The target is bacterial 4-carboxymuconolactone decarboxylase.

Target sequence: MSEERYRRGMEVRRAVLGDAHVDRAQERTTPFTEDFQSFITRYAWGEIWTRDGLDRRTRSCITLTALVALGHLEELRMHVRAAVRNGLTPEEIKEVLLQCAVYCGVPAANSAFAVAQEVLAEIEEEA

Starting nanobody, numbered sequentially along the chain: QVQLVETGGGLVQTGGSLRLSCKASGRTLWINGMGWFRQAPGKERDFVAKIRRGDGDTTYADSVKGRFTISRDNASNMVYLLMNNLKPEDTAVYYCAADRKLYRDGTDPETFDYWGQGTQVTVSS

A model of the two together, with the target as the first chain:
């Protein structure tokens, strides 16, 4: 049960965040952090991201919004990239951030636009 | 700096079918929608169909509803137009078009940023 959830969670984590990102996260895992990483894989990726109730595009919009609201800019960078992988266009990401300006405030949205612009430029350069 | 290349045009008899393809290349990250227009001699470009890149939402001109189907393959940056039950009135140069700001109801040629060279479709009696 727990091992199957881990396996399923890792599959989803790689699909959403990309293999390179996940490989780096695994390389950085230590005895101190391994239980936390296992928890994330099992419960975030294996339990929540696998649910059929919302598709991955919608889950990305919600995740971006939460990260903007809480000011988690490093995680926001990761999830802008994930949003593109999940099929959001730059215009759709822009719409999410405009929504955030109303409900999270202009300073938070301004920071989010700067992060997103930088990540989208990086993605284009890689193509 | 997006290039659009159409293929699949040709001569077909009334009642026949054709499938047009359009490949986008270049700075495709910023494309939000792709579609088809057509232009008969002496006429303006008329909207045919479009598909949103993100959610796949489709829009059709009334004159082609039920006969034409637009579809996409985002991984290959391809858009297709399957044209069934073709009529002489469908004879035109068909253009692939793409935009950066796909509005759900935008069907005016002026709202599209990139255009292909066109492919001729001729439907004989």
């Amino acid at each position: 049960m727990s091992e199957e959830r881990y396996r399923r969670g890792m599959e989803v984590r790689r699909a959403v965040l990309g293999d390179a990102h996940v490989d780096r996260a695994q390389e950085r895992t230590t005895p101190f952090t391994e239980d936390f990483q296992s928890f994330i894989t099992r419960y975030a990726w294996g339990e929540i991201w696998t649910r059929d109730g919302l598709d991955r595009r919608t889950r990305s919009c919600i995740t971006l919004t939460a990260l903007v609201a809480l000011g988690h800019l490093e995680e926001l960078r990761m999830h802008v990239r994930a949003a593109v992988r999940n099929g959001l266009t730059p215009e759709e990401i822009k719409e999410v951030l405009l929504q955030c300006a109303v409900y999270c405030g202009v300073p938070a949205a301004n920071s989010a636009f700067a992060v997103a612009q930088e990540v989208l430029a990086e993605i284009e350069e890689e193509a | 700096q997006v290039q659009l290349v159409e293929t699949g045009g040709g001569l077909v008899q009334t009642g026949g079918s054709l499938r047009l393809s359009c490949k986008a290349s270049g700075r495709t990250l910023w494309i939000n929608g792709m579609g088809w227009f057509r232009q008969a001699p002496g006429k303006e470009r008329d909207f045919v169909a479009k598909i949103r890149r993100g959610d796949g939402d489709t829009t059709y001109a009334d004159s082609v509803k039920g006969r034409f189907t637009i579809s996409r393959d985002n991984a290959s940056n391809m858009v297709y137009l399957l044209m069934n039950n073709l009529k002489p009135e469908d004879t035109a140069v068909y253009y692939c078009a793409a935009d950066r700001k796909l509005y759900r109801d935008g069907t005016d040629p002026e709202t599209f940023d990139y255009w292909g060279q066109g492919t001729q479709v001729t439907v004989s009696s």

Every structure and binding outcome here comes from computation, not from experiment.

Step 1 mutates the binder's leucine 29 to phenylalanine in CDR1 and leucine 102 to tyrosine in CDR3. Leu29 rests against the target's Pro90, Ile123 and Glu124, while Leu102 has no steady contact. If the binder takes on both, its engagement with the target will likely be greatly impaired. No reliable pose emerges, so contacts cannot say which larger ring is responsible. The starting design remains the baseline, the best so far.

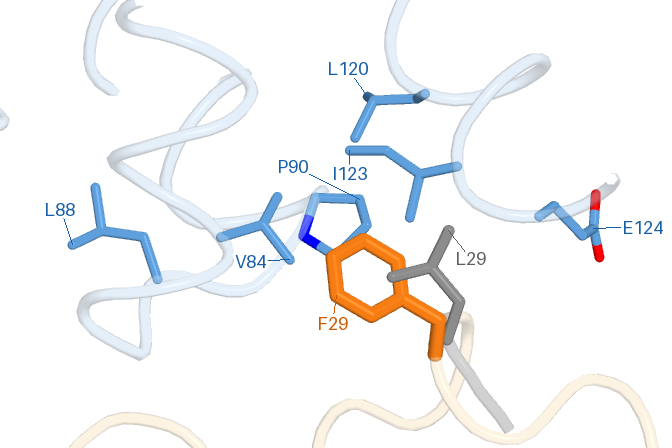
Leucine 29 to phenylalanine, laid onto the earlier pose, with the old side chain gray, the new one orange, and target residues including Pro90, Ile123 and Glu124 blue. Throughout, dashed lines are the polar contacts of just the one model drawn; only those that persist from model to model count as bonds in the text.

Step 2 pairs tryptophan 30 to arginine with leucine 102 to tyrosine. Trp30, in CDR1, lies against the target's Pro90, Leu120 and Glu124 and hydrogen bonds to that glutamate. Relative to the baseline, the pair is predicted to be highly detrimental and is dropped. The binder cannot be placed with confidence. Tyr102 is common to both losses, which makes it a suspect.

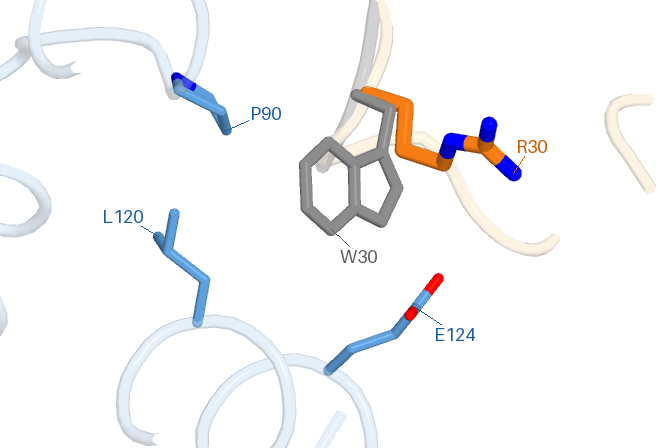
Tryptophan 30 to arginine, overlaid on the earlier pose beside target Pro90, Leu120 and Glu124.

Step 3 changes glycine 54 to alanine and aspartate 55 to asparagine in CDR2. The Gly54 backbone hydrogen bonds to the target's Arg57, and Asp55 grazes target Arg57 and Glu92. Predicted binding is severely impaired, so the baseline stands. There is no dependable pose, but glycine may allow a backbone shape that alanine resists.

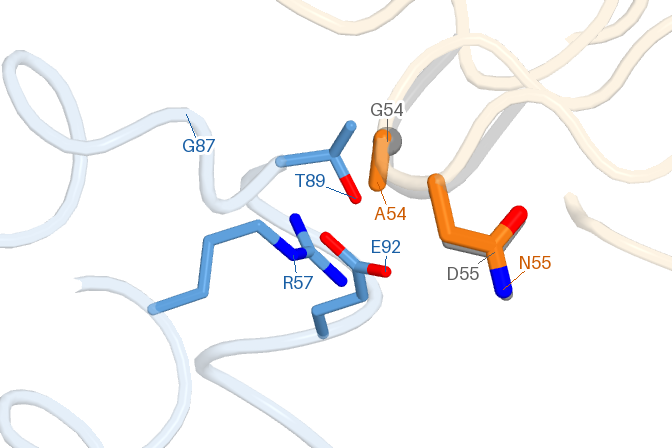
Glycine 54 to alanine and aspartate 55 to asparagine, overlaid on the earlier pose near target Arg57 and Glu92.

Step 4 combines leucine 29 to phenylalanine with arginine 53 to leucine. Leu29 has its original contacts, and Arg53, in CDR2, leans on the target's Thr89. With these mutations, the modelled binder appears to bind more tightly, and it becomes the baseline. Phe29 keeps the leucine's partners and adds target Val84 and Leu120, while Leu53 makes no steady contact. The ring plausibly covers this hydrophobic patch more fully. Still, Phe29 was also in step 1, so the accompanying mutation matters.

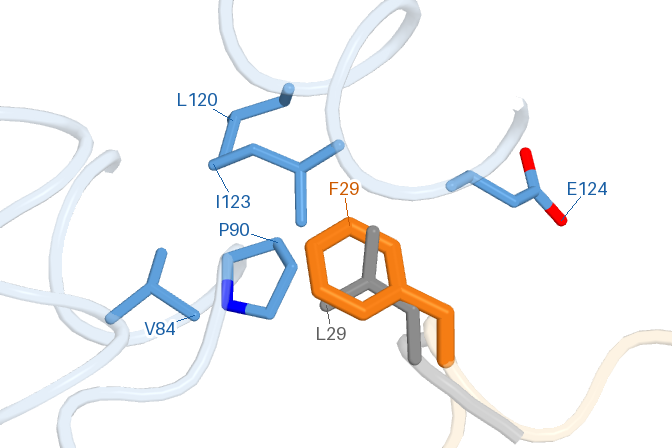
Leucine 29 to phenylalanine among target Val84, Pro90, Leu120, Ile123 and Glu124.

Step 5 makes two changes: tryptophan 30 to arginine and tyrosine 103 to arginine. Trp30 still meets target Pro90, Leu120 and Glu124, and Tyr103, in CDR3, has no regular partner. The computed outcome is a steep decline, and neither is kept. No convincing pose forms, possibly because the broad indole surface is gone.

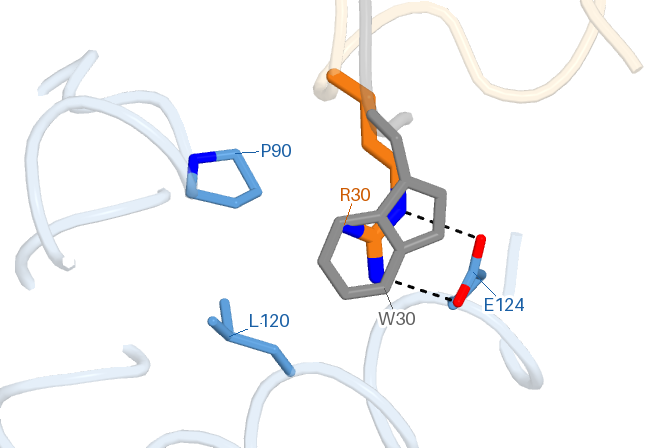
Tryptophan 30 to arginine beside target Pro90, Leu120 and Glu124.

Step 6 mutates phenylalanine 29 to glutamate and glycine 54 to histidine, replacing the ring on the hydrophobic patch and the residue bonded to target Arg57. The variant is predicted to be strongly affinity-lowering and is discarded. It has no trustworthy pose. Burying a carboxylate near target Glu124 could be costly, as could crowding the glycine's position.

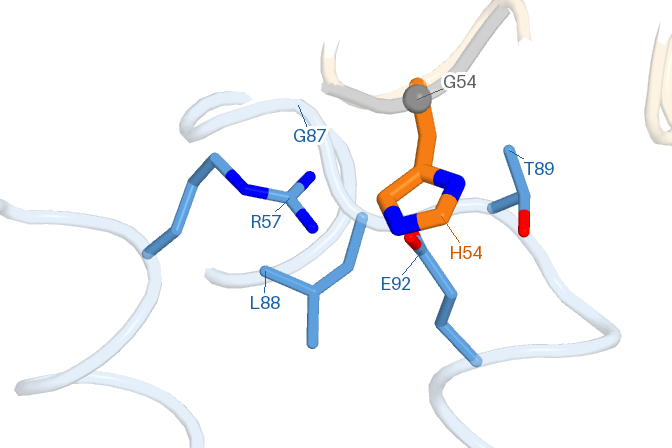
Glycine 54 to histidine, overlaid on the earlier pose near target Arg57, Thr89 and Glu92.

Step 7 applies tryptophan 30 to arginine and leucine 102 to tyrosine to the current baseline. Trp30 has the same partners, but Leu102 now sits against target Glu91 and Glu92. If the binder takes these on, its engagement is expected to be much weaker, so the baseline holds. The pose is again uncertain, and the step 4 mutations evidently do not rescue this pair.

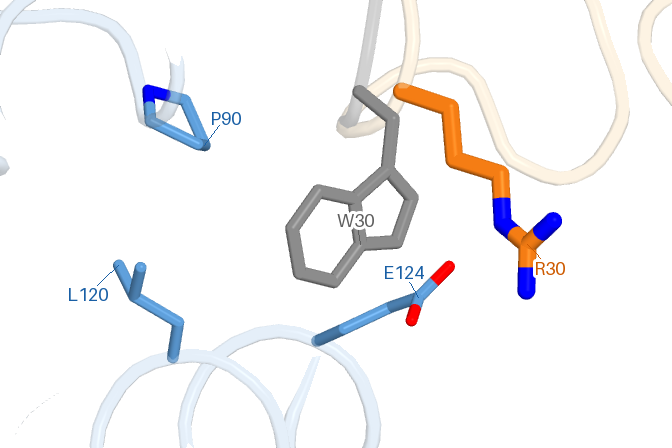
Tryptophan 30 to arginine, laid onto the earlier pose with target Pro90, Leu120 and Glu124.

Step 8 changes tryptophan 30 to phenylalanine and aspartate 55 to asparagine. Trp30 donates its hydrogen bond to target Glu124, and Asp55 sits near the similarly charged target Glu92. The pair is predicted to be very harmful to binding and is set aside. No reliable pose results. Phenylalanine cannot donate that bond, which may outweigh any relief from removing the charge.

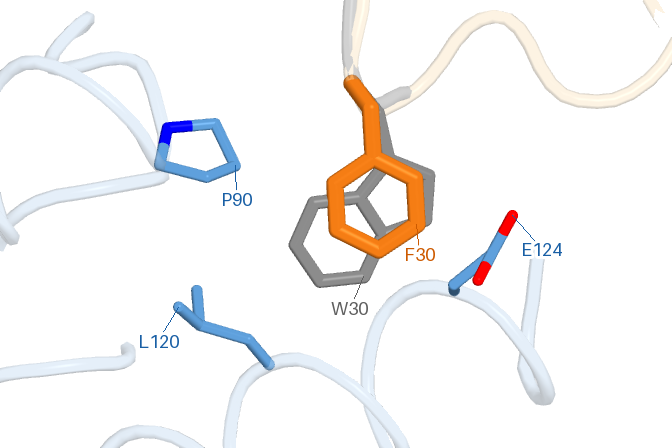
Tryptophan 30 to phenylalanine, overlaid on the earlier pose by target Pro90, Leu120 and Glu124.

Step 9 mutates phenylalanine 29 to leucine and tryptophan 30 to phenylalanine. Together the old rings cover target Val84, Pro90, Leu120, Ile123 and Glu124. Modelled binding is heavily impaired, leaving the baseline unchanged. The binder finds no clear placement, perhaps because shrinking both neighbors leaves the patch underfilled.

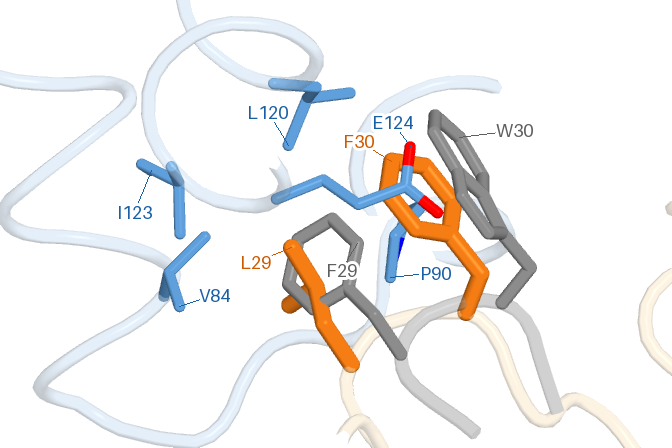
Phenylalanine 29 to leucine and tryptophan 30 to phenylalanine, with target Val84, Pro90, Leu120, Ile123 and Glu124.

Step 10 changes the binder's aspartate 57 to alanine in CDR2 and tyrosine 103 to arginine. Neither old residue consistently touches the target. With both mutations, the binder is predicted to bind more tightly, and this is the new baseline. Neither new residue makes steady contact either, so direct contacts do not explain the gain. A more positive binder may suit this glutamate-rich site.

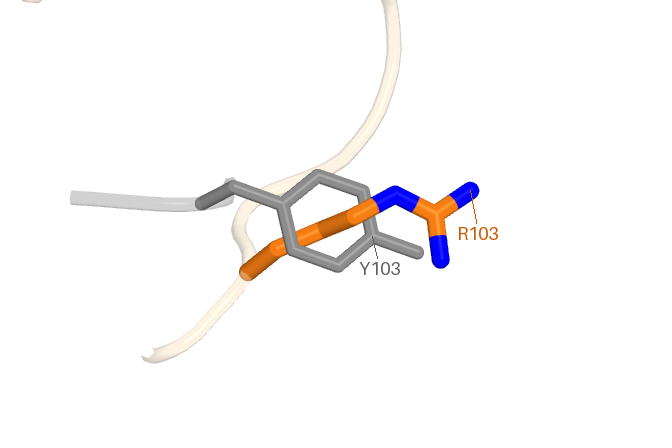
Tyrosine 103 to arginine, with no target residue near enough to draw.

Step 11 brings tryptophan 30 to arginine and leucine 102 to tyrosine into this background. Trp30 keeps its contacts, while Leu102 now touches target Glu91 and makes a backbone hydrogen bond to it. The predicted outcome is a large decline, and the pair is rejected. No credible pose appears, so the added positive charge seems insufficient to offset it.

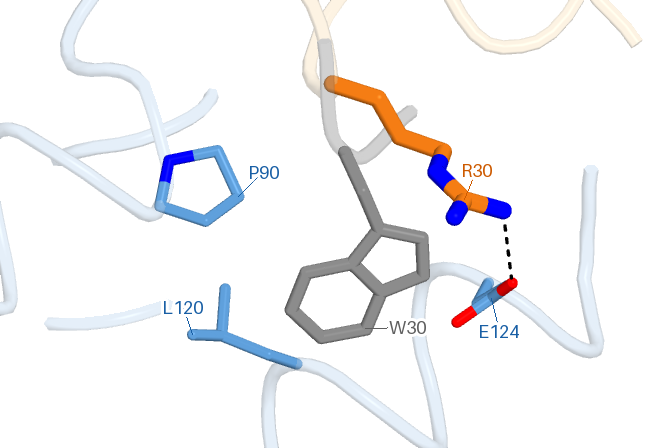
Tryptophan 30 to arginine against target Pro90, Leu120 and Glu124.

Step 12 mutates lysine 101 to tryptophan and leucine 102 to asparagine, both CDR3 residues that contact target Glu91. The variant is computed to lower affinity sharply and is not kept. The binder adopts a different pose, with Trp101 against target Pro90, Gln117, Leu120 and Ala121 and hydrogen bonded to Glu124. Asn102 only brushes target Gln117. The new tryptophan may compete for the surface CDR1 had occupied.

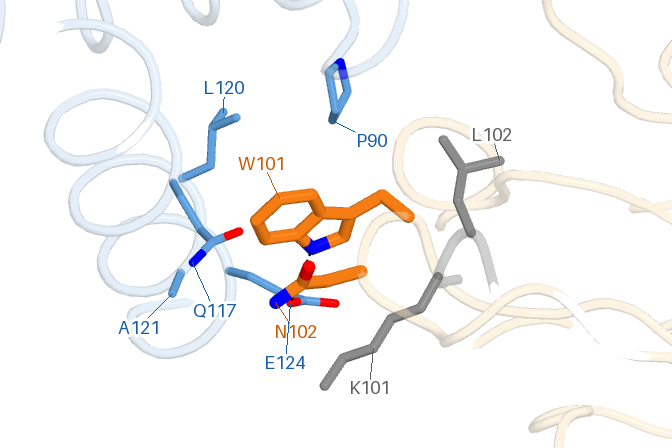
Lysine 101 to tryptophan and leucine 102 to asparagine, with the old binder laid onto the new pose near target Pro90, Gln117, Leu120 and Glu124.

Step 13 changes phenylalanine 29 to leucine, on the hydrophobic patch, and leucine 102 to aspartate, beside target Glu91. If the binder takes on both, its predicted engagement falls a long way, so the baseline stays. Without a dependable pose, reduced packing and repulsion from Glu91 are only reasonable guesses.

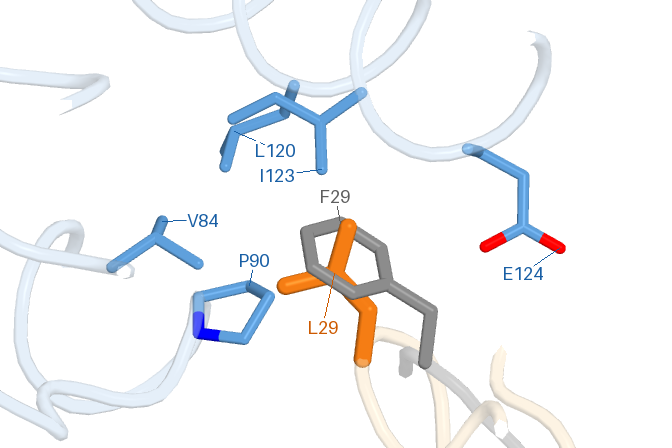
Phenylalanine 29 to leucine among target Val84, Pro90, Leu120, Ile123 and Glu124.

Step 14 pairs tryptophan 30 to arginine with isoleucine 31 to leucine. Trp30 still lies on target Pro90, Leu120 and Glu124, and its neighbor Ile31 just reaches target Thr89. The pair is predicted to benefit binding and becomes the baseline. Arg30 keeps the Pro90 contact and forms a salt bridge with Glu124, while Leu31 still only grazes Thr89. Elsewhere, binder Arg27 gains packing against Glu124, and binder Asn32 loses its hydrogen bond to Thr89. Arginine's charge plausibly suits this acidic helix, but only in some backgrounds. Its earlier losses came with Tyr102 or, in step 5, without Ala57 and Leu31, and no variant isolates the deciding change.

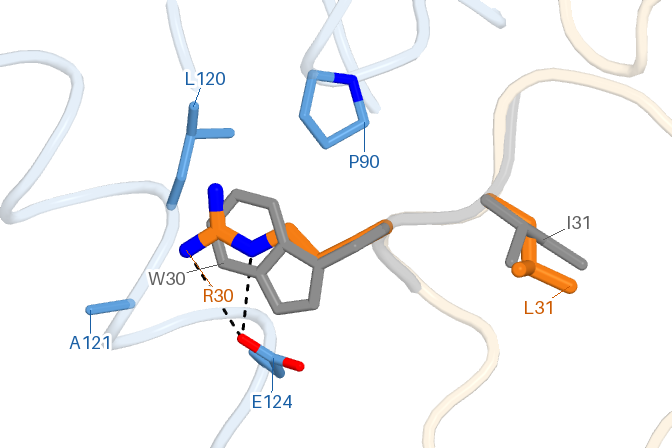
Tryptophan 30 to arginine and isoleucine 31 to leucine, with target Pro90, Leu120, Ala121 and Glu124.

Step 15 mutates glycine 54 to alanine and aspartate 55 to isoleucine. Gly54 still bonds to target Arg57, and Asp55 remains near target Glu92. Computed binding is badly impaired, and both are dropped. The pose is unresolved. This fits a need for glycine, though the loss of Asp55 could also be responsible.

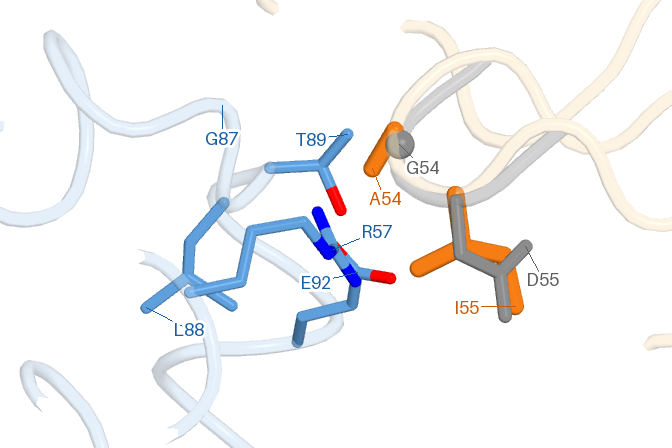
Glycine 54 to alanine and aspartate 55 to isoleucine, overlaid on the earlier pose near target Arg57, Thr89 and Glu92.

Step 16 changes arginine 30 to asparagine and, in CDR2, arginine 52 to lysine. These arginines form salt bridges with target Glu124 and Glu92, respectively. With this pair, the modelled binder appears to bind far less tightly, so the baseline is retained. No reliable pose remains. Asparagine cannot form a salt bridge, and the shorter lysine may reach its partner less well.

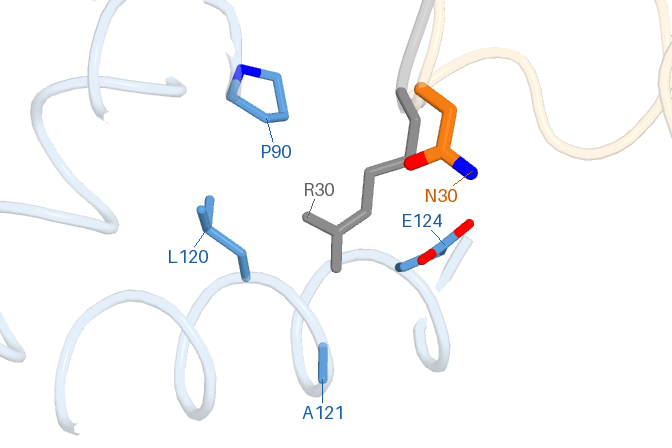
Arginine 30 to asparagine, overlaid on the earlier pose beside target Pro90, Leu120, Ala121 and Glu124.

The best design overall comes from step 14 and carries Phe29, Arg30, Leu31, Leu53, Ala57 and Arg103. It is predicted to bind far better than the start, with moderate confidence in its interface.

Final sequence: QVQLVETGGGLVQTGGSLRLSCKASGRTFRLNGMGWFRQAPGKERDFVAKIRLGDGATTYADSVKGRFTISRDNASNMVYLLMNNLKPEDTAVYYCAADRKLRRDGTDPETFDYWGQGTQVTVSS

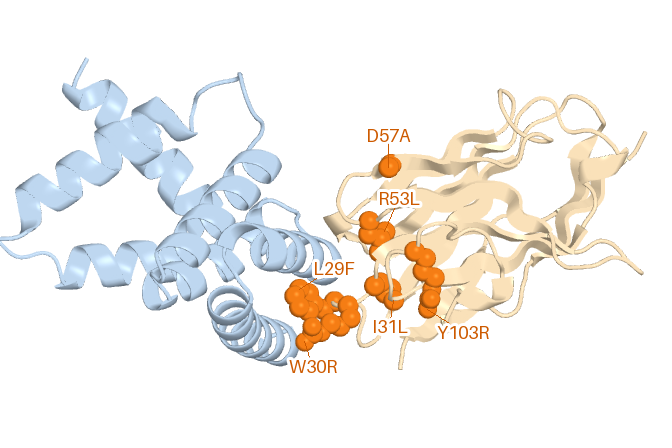
The whole final complex, with the target pale blue, the binder pale orange, and side chains that differ from the start as orange spheres.

The predictions favor a hydrophobic anchor flanked by positive charge. At binder position 29, that means phenylalanine covering target Val84, Pro90, Leu120 and Ile123. Binder Arg27 pairs with target Glu124 and Glu125, and binder Arg52 with target Glu92. Position 30 seems to need a long side chain that both touches Pro90 and bonds to Glu124: tryptophan, or arginine in a suitable background. Backbone hydrogen bonds from binder Gly54 to target Arg57 and from binder Leu102 to target Glu91 complete the interface.

The predictions disfavor acidic residues at binder positions 29 and 102, phenylalanine or asparagine at 30, tyrosine at 102, and Trp101 with Asn102. Every variant replacing Gly54 or Asp55 also fares poorly, even though Asp55 sits near a like charge. All these mutations come in pairs, so the preferences are best read as evidence about combinations.